Scientist: The starting design is a nanobody against a FlgD/Vpr Ig-like domain-containing protein from unclassified bacteria.

Target: MDVSGLSGVSTPAVRSLDLTLAPNPANPRVVISWNLPQAGHLQTDVFDLAGRRVDRLVDGYREAGPGAVAWNGKDASGRAMSSGVYLVRVESAGLSENRSVTLVR

Starting nanobody: QVQLQESGGGLVQAGGSLRLSCAASGNIYDLLIMGWYRQAPGKEREFVAAIAILGITKYADSVKGRFTISRDNAKNTVYLQMNSLKPEDTAVYYCASGVGFYWGQGTQVTVSS

Predicted structure:
């Protein structure tokens, strides 16, 4: 079961980033996609299961509407991460969403 | 939005066992990864164990082989079975989800020698 794909039913879309990840599992690349309801500062981070930040993929201003960034299964220093489960978190203007991605190497 | 309620803490003699529980509620995407952290007096909070919704686990080296994390997804409940307890395991144990973005209030575990 693809836990990052648990997006079947959302609440009425009052406050949502519409976060999606594909492909999941990643081998090793995953595209992280969002839809910003309003332009503003956005952070996209990857964490390991122990809560350590693996990389910060986006930390800056983004326009309203769809956006995306890729994660290639590496940390901030470019070192390959081991196979396993990682948490992707996107935050903007008081909104946040999480998804998990399974990395296969 | 996320609520986490720990139970099962208490006083136990060294070598004994305790089972902690964490009942969770909230959006499933905030509960994809759940786990336990602990904080002893005068020390920083430290990672103990985590479990992803599909069952992959991770443990701190200090607890491997003694502690087992599990989850019941139908009940949104995570368990920590703590065996072979040592005085150095004495701490407040916190349930967490989202790899530490949401926290319970903690439950005290005290291991007497």
């Amino acid at each position: 079961m693809d836990v990052s794909g648990l997006s079947g039913v959302s609440t009425p879309a009052v406050r949502s980033l519409d976060l999606t990840l594909a492909p999941n599992p990643a081998n090793p690349r995953v595209v992280i996609s969002w839809n910003l309801p309003q332009a503003g500062h956005l952070q996209t981070d990857v964490f390991d299961l122990a809560g350590r930040r693996v990389d910060r993929l986006v930390d800056g201003y983004r326009e309203a509407g769809p956006g995306a960034v890729a994660w290639n299964g590496k940390d901030a220093s470019g070192r390959a991460m081991s196979s396993g489960v990682y948490l992707v978190r996107v935050e903007s203007a008081g909104l946040s969403e999480n998804r998990s991605v399974t990395l296969v190497r | 939005q996320v609520q986490l309620q720990e139970s099962g803490g208490g006083l136990v003699q060294a070598g004994g066992s305790l089972r902690l529980s964490c009942a969770a509620s909230g959006n499933i995407y905030d509960l994809l990864i759940m786990g336990w952290y602990r904080q002893a007096p005068g020390k920083e909070r430290e990672f103990v164990a985590a479990i992803a919704i599909l069952g992959i686990t991770k443990y701190a080296d200090s607890v491997k082989g003694r502690f087992t994390i599990s989850r019941d997804n139908a009940k949104n409940t995570v368990y920590l079975q703590m065996n072979s307890l040592k005085p150095e395991d004495t701490a407040v144990y916190y349930c967490a989800s989202g790899v530490g973005f949401y926290w319970g209030q903690g439950t005290q575990v005290t291991v007497s020698s």

How does it sit?

Colleague: All structures and outcomes here are computed, with no lab measurement behind them. Numbering is sequential along each chain, not by an antibody scheme.

The binder's CDR1 meets target Asn98, Arg99 and Ser100. CDR2 rests on target Val85 and the loop bearing Leu49 and Ala50, which the framework also touches. CDR3 lies against the target's Phe47, Leu87 and Arg89.

Scientist: Binder Leu32 rests on target Arg99 and Ser100, and binder Leu54 grazes the target's Met1. Does a Leu32Val, Leu54Asn mutant bind more tightly?

Colleague: Yes, it is predicted to. Val32 keeps the contact with target Ser100, while Asn54 brushes target Val85 and Thr102. Less greasy side chains may suit this polar edge, though neither is tested alone. Both carry forward.

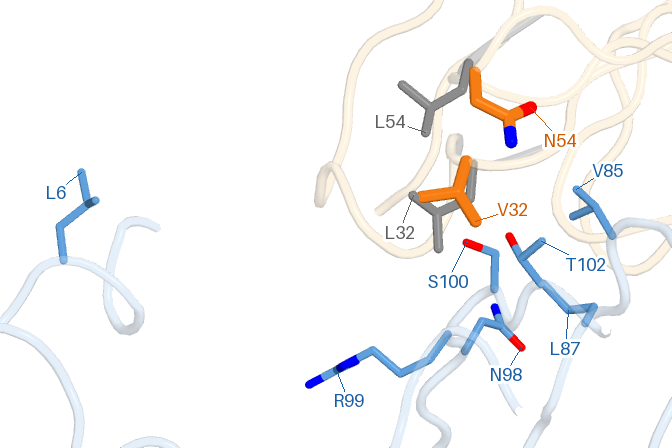
Leu32Val and Leu54Asn near target Ser100, Val85 and Thr102, with old side chains gray, new ones orange and target residues blue. Only one of the repeated predictions is pictured each time, with dashes for its possible hydrogen bonds; the text goes by what most predictions agree on, which may be fewer bonds.

Scientist: Binder Lys58 lies on target Leu49 and Ala50, near the like-charged Arg52. Binder Phe101 contacts target Phe47 and Arg89. Would Lys58Val with Phe101Ile tighten or loosen the grip?

Colleague: Loosen it greatly, by prediction, leaving no reliable pose. Shorter, branched side chains may fail to reach those surfaces.

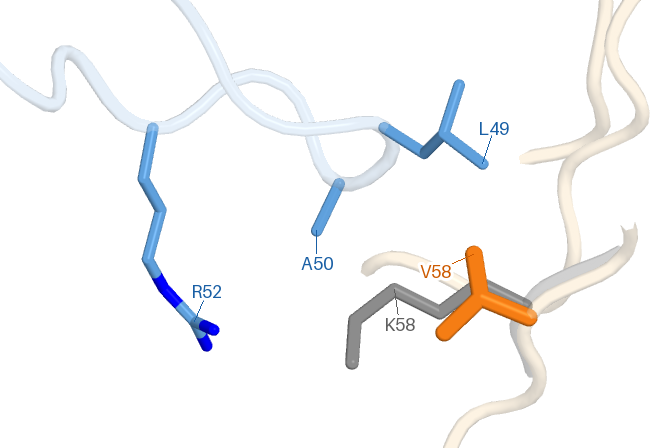
Lys58Val with target Leu49, Ala50 and Arg52.

Scientist: Binder Asp30 hydrogen-bonds to target Asn98. I'm worried that Asp30Ser, with Lys58Asp beside the target loop, might wreck binding. Should I be?

Colleague: Yes, predicted binding worsens sharply, and the placement becomes uncertain. An acid near target Arg52 sounds attractive, but aspartate may lose the packing that lysine's long stem supplies.

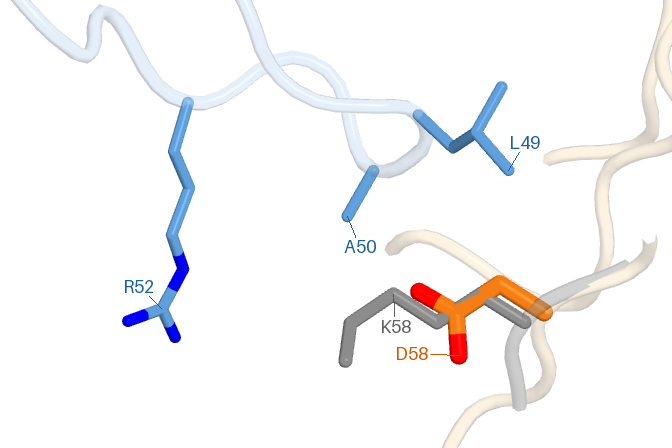
Lys58Asp with target Leu49, Ala50 and Arg52.

Scientist: Binder Ile56 rests on target Val85. How would you classify binding after Ile56Ala, with Asp30Thr opposite target Asn98?

Colleague: Greatly decreased, in the model. Thr30 loses the hydrogen bond to target Asn98, and Ala56 only skims target Leu49 and Val85. Either loss could matter.

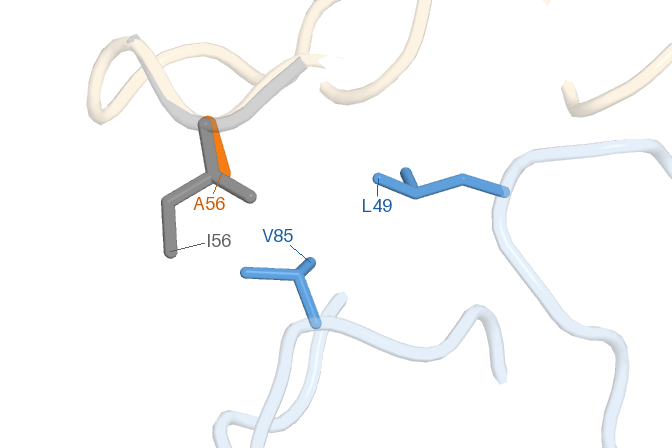
Ile56Ala with target Leu49 and Val85.

Scientist: At those same two contacts, does Asp30Pro with Ile56Trp bind more tightly than the best design so far?

Colleague: No, predicted binding is far weaker, with no dependable arrangement. Proline could distort CDR1, or tryptophan could be too bulky beside target Val85.

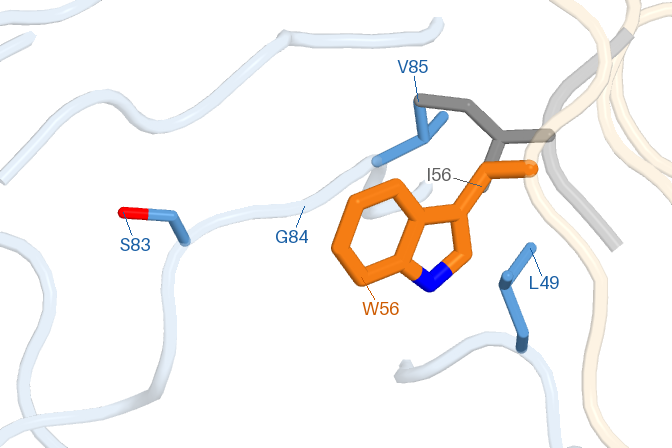
Ile56Trp with target Leu49, Ser83, Gly84 and Val85.

Scientist: Binder Ala50 touches target Leu49, as Lys58 does. Would Ala50Leu with Lys58Glu tighten or loosen the grip?

Colleague: It is expected to loosen it severely, and no convincing pose emerges. Leucine may crowd the target loop where alanine fits, although the charge reversal could contribute.

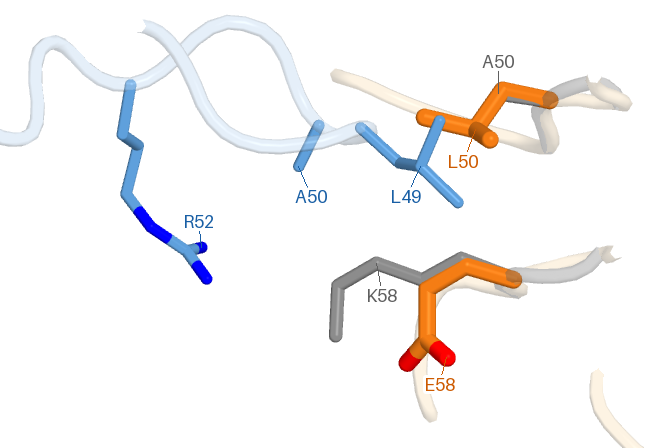
Ala50Leu and Lys58Glu laid onto the earlier design's pose, with target Leu49, Ala50 and Arg52.

Scientist: Binder Val99 nestles among target Phe47, Leu49, Gly51 and Leu87, while Phe101 meets target Phe47 and Arg89. Should I worry about Val99Ile with Phe101Tyr?

Colleague: Yes, modelled binding falls steeply, without a trustworthy pose. The substitutions add only a methyl and a hydroxyl, so this patch may have little spare room.

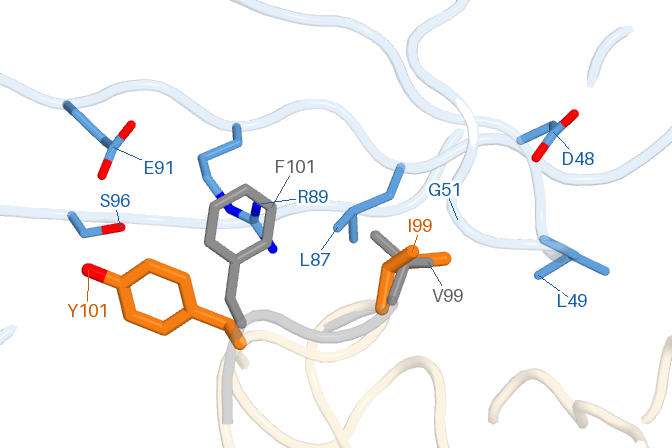
Val99Ile and Phe101Tyr with target Leu49, Gly51, Leu87 and Arg89.

Scientist: Binder Asp30 bonds to target Asn98, and Val32 touches target Ser100. Do Asp30Ser and Val32Glu leave binding increased, decreased or unchanged?

Colleague: Greatly increased, by prediction. Ser30 has no steady contact, but Glu32 hydrogen-bonds to both the backbone and side chain of target Ser100. Binder Ile33 also reaches that serine, and Asn54 bonds to target Thr102. Glutamate plausibly anchors the strand, though its effect isn't isolated. Both substitutions stay, which also points to Lys58Asp as the likelier problem in the earlier Asp30Ser mutant.

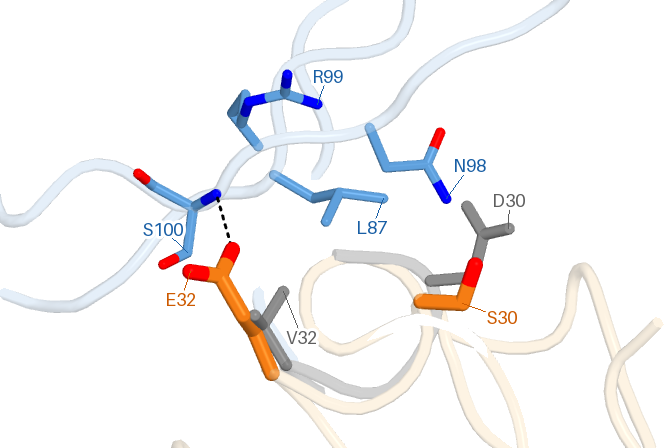
Val32Glu and Asp30Ser with target Asn98, Arg99 and Ser100.

Scientist: Binder Ile56 still sits on target Val85, and Phe101 on target Phe47 and Arg89. Does Ile56Tyr with Phe101Gln bind more tightly?

Colleague: No, predicted binding is essentially unchanged. Tyr56 covers target Gly84 and Val85 and bonds to Ser83's backbone. Gln101 gives up target Phe47 but hydrogen-bonds to Ser96 and Asn98. Gains and losses may cancel. Neither is kept.

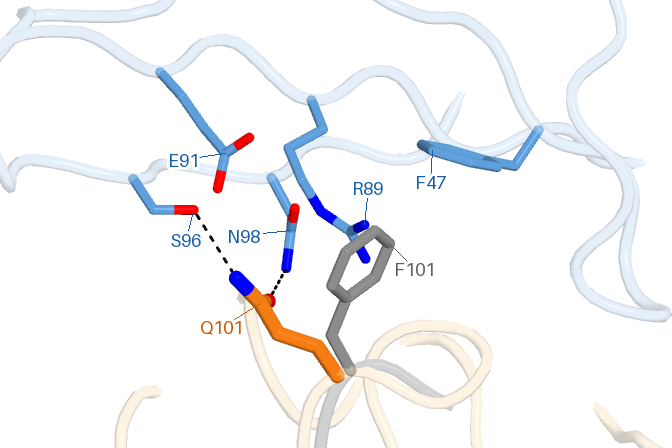
Phe101Gln with target Phe47, Arg89, Ser96 and Asn98.

Scientist: Binder Ile33 spans target Leu49, Val85, Leu87 and Ser100, while Gly98 grazes target Leu87 and Asn98. Would Ile33Val with Gly98Tyr tighten or loosen things?

Colleague: Loosen them drastically, the model suggests, with no settled pose. Valine may underfill a central hydrophobic contact, and tyrosine may not fit where glycine does.

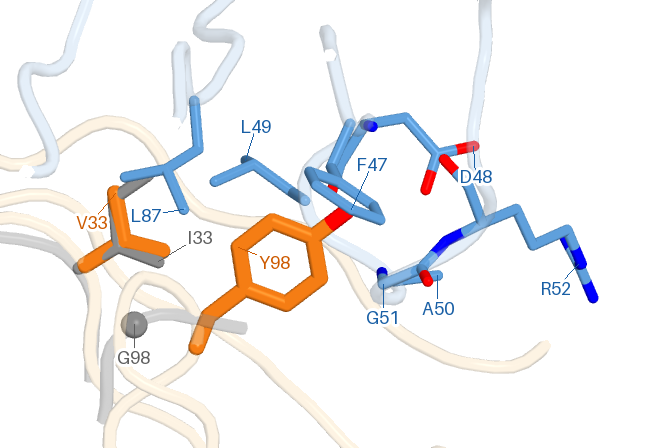
Ile33Val and Gly98Tyr laid onto the earlier design's pose, with target Phe47, Leu49 and Leu87.

Scientist: Binder Val99 and Phe101 share the patch around target Phe47. Could Val99Asn with Phe101Arg wreck binding?

Colleague: Yes, it is predicted to worsen greatly, and the docking is unclear. Asparagine would bring a polar group into hydrophobic surroundings, and arginine might repel target Arg89.

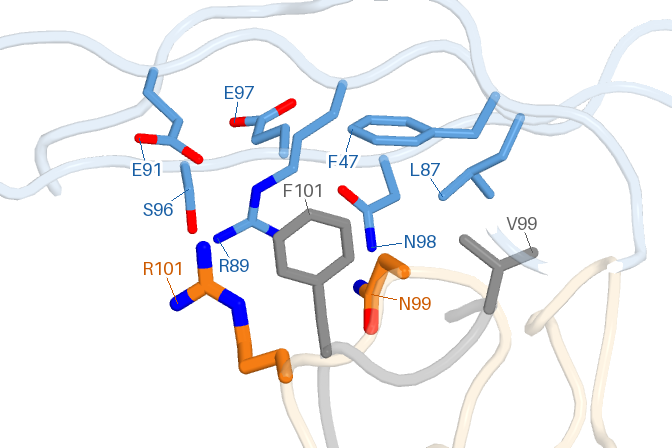
Val99Asn and Phe101Arg laid onto the earlier design's pose, with target Phe47, Leu87 and Arg89.

Scientist: Binder Glu32 bonds to target Ser100, and Lys58 lies on target Leu49 and Ala50. How would you classify Glu32Gln with Lys58Glu?

Colleague: Predicted binding is decreased. Gln32 keeps the hydrogen bonds, but Glu58 loses target Ala50. Binder Asn54 also lets go of target Thr102, and Phe101 leaves target Phe47. Poorer packing may be responsible. Since a pose survives with Glu58 here, Ala50Leu looks more suspect in the earlier pairing.

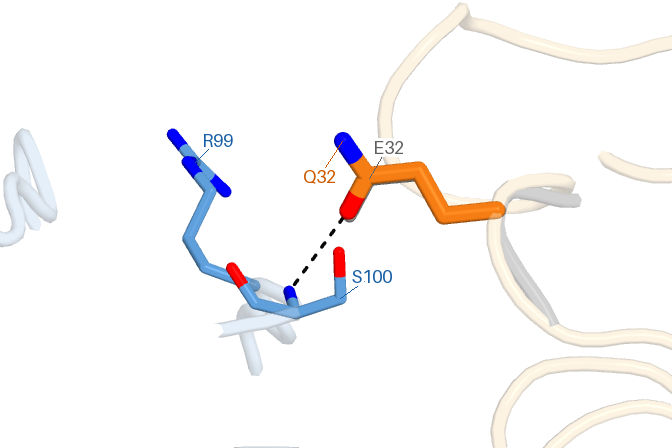
Glu32Gln with target Arg99 and Ser100.

Scientist: Binder Gly100 has no consistent contact, and Ile56 rests on target Val85. Does Ile56Tyr with Gly100Lys bind more tightly than the best design so far?

Colleague: Yes, tighter binding is predicted. Tyr56 covers target Gly84 and Val85. Lys100 lies against target Phe47 and Gly51, hydrogen-bonding to the latter's backbone. Binder Ser30 now bonds to target Asn98, although Val99 loses target Leu49. Broader coverage probably helps, but the credit can't be divided. Both carry forward.

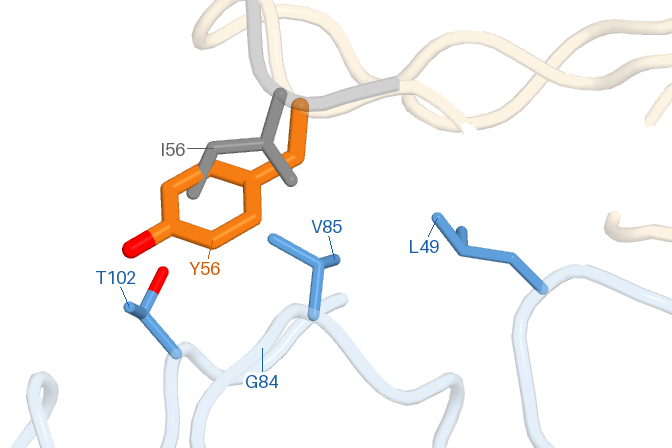
Ile56Tyr with target Leu49, Gly84, Val85 and Thr102.

Scientist: Binder Phe101 now contacts target Phe47, Leu87 and Arg89, and Glu32 still holds target Ser100. Would Glu32Asp with Phe101Gln tighten or loosen the grip?

Colleague: Loosen it considerably, by prediction. Asp32 keeps the bonds to target Ser100, and Gln101 bonds to target Ser96 and Asn98 but leaves Phe47 and Leu87. Binder Ile33 loses target Val85, and Tyr37 its bond to target Ala50's backbone. The new polar contacts may not repay the lost packing.

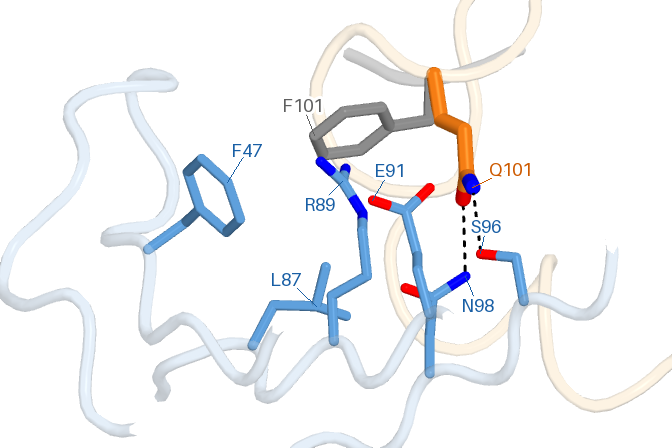
Phe101Gln with target Phe47, Leu87, Arg89, Ser96 and Asn98.

Scientist: Binder Tyr29 leans on target Arg99, and Asn54 bonds to target Thr102. Should Tyr29Asn with Asn54Phe worry me?

Colleague: Yes, a large drop in binding is predicted. Asn29 still touches target Arg99, but Phe54 finds no stable partner, and binder Ser30 loses its bond to target Asn98. The two missing hydrogen bonds could explain it.

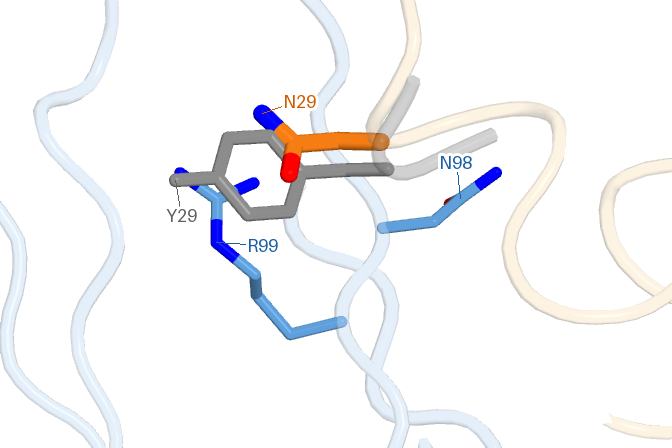
Tyr29Asn with target Asn98 and Arg99.

Scientist: How would you classify Tyr29Glu, at that Arg99 contact, with Phe101Gln on the target's Phe47 and Leu87 patch?

Colleague: Greatly decreased, in the model. Glu29 forms a salt bridge with target Arg99, and Gln101 again bonds to target Ser96 and Asn98 instead of covering that patch. Binder Lys100 loses target Phe47 and Gly51, and Ile33 loses target Val85. Phe101Gln was tolerated in one earlier pairing, so its cost may depend on the surrounding residues.

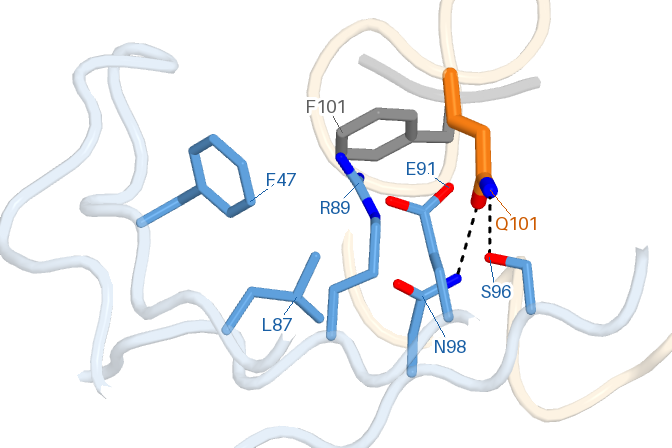
Phe101Gln with target Phe47, Leu87, Arg89, Ser96 and Asn98.

Scientist: Which design is best overall?

Colleague: The one carrying Asp30Ser, Leu32Glu, Leu54Asn, Ile56Tyr and Gly100Lys. It has a confidently modelled interface and far better predicted binding than the start.

Final nanobody: QVQLQESGGGLVQAGGSLRLSCAASGNIYSLEIMGWYRQAPGKEREFVAAIAINGYTKYADSVKGRFTISRDNAKNTVYLQMNSLKPEDTAVYYCASGVKFYWGQGTQVTVSS

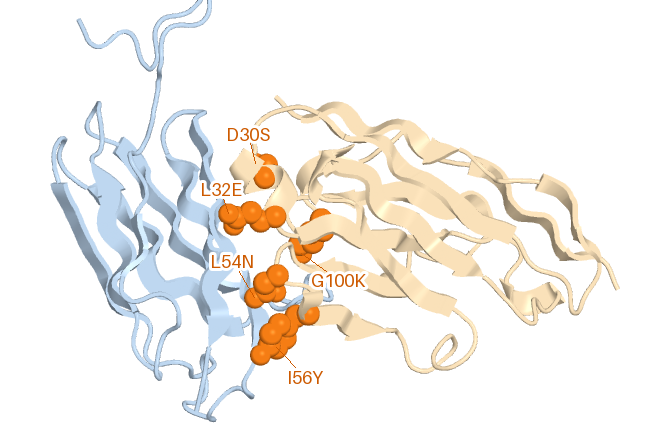
The whole final complex, with the target pale blue, the binder pale orange and side chains that differ from the start as orange spheres.

Scientist: What does this target want from a binder?

Colleague: The predictions favor snug hydrophobic packing over target Phe47, Leu49, Val85 and Leu87, supplied by binder Ile33, a small Ala50, Tyr56, Val99 and Phe101. Along the polar edge, they favor binder Glu32 bonding to target Ser100, Asn54 to target Thr102 and Ser30 to target Asn98, with Tyr29 against target Arg99. Long lysines at binder positions 58 and 100 suit the target loop, the latter bonding to Gly51's backbone.

Because substitutions come in pairs, individual preferences remain inferences. Still, the predictions argue against resizing the central side chains at binder positions 33, 50, 98 and 99, replacing Lys58 merely because target Arg52 is close, or trading aromatic packing for extra hydrogen bonds or a salt bridge.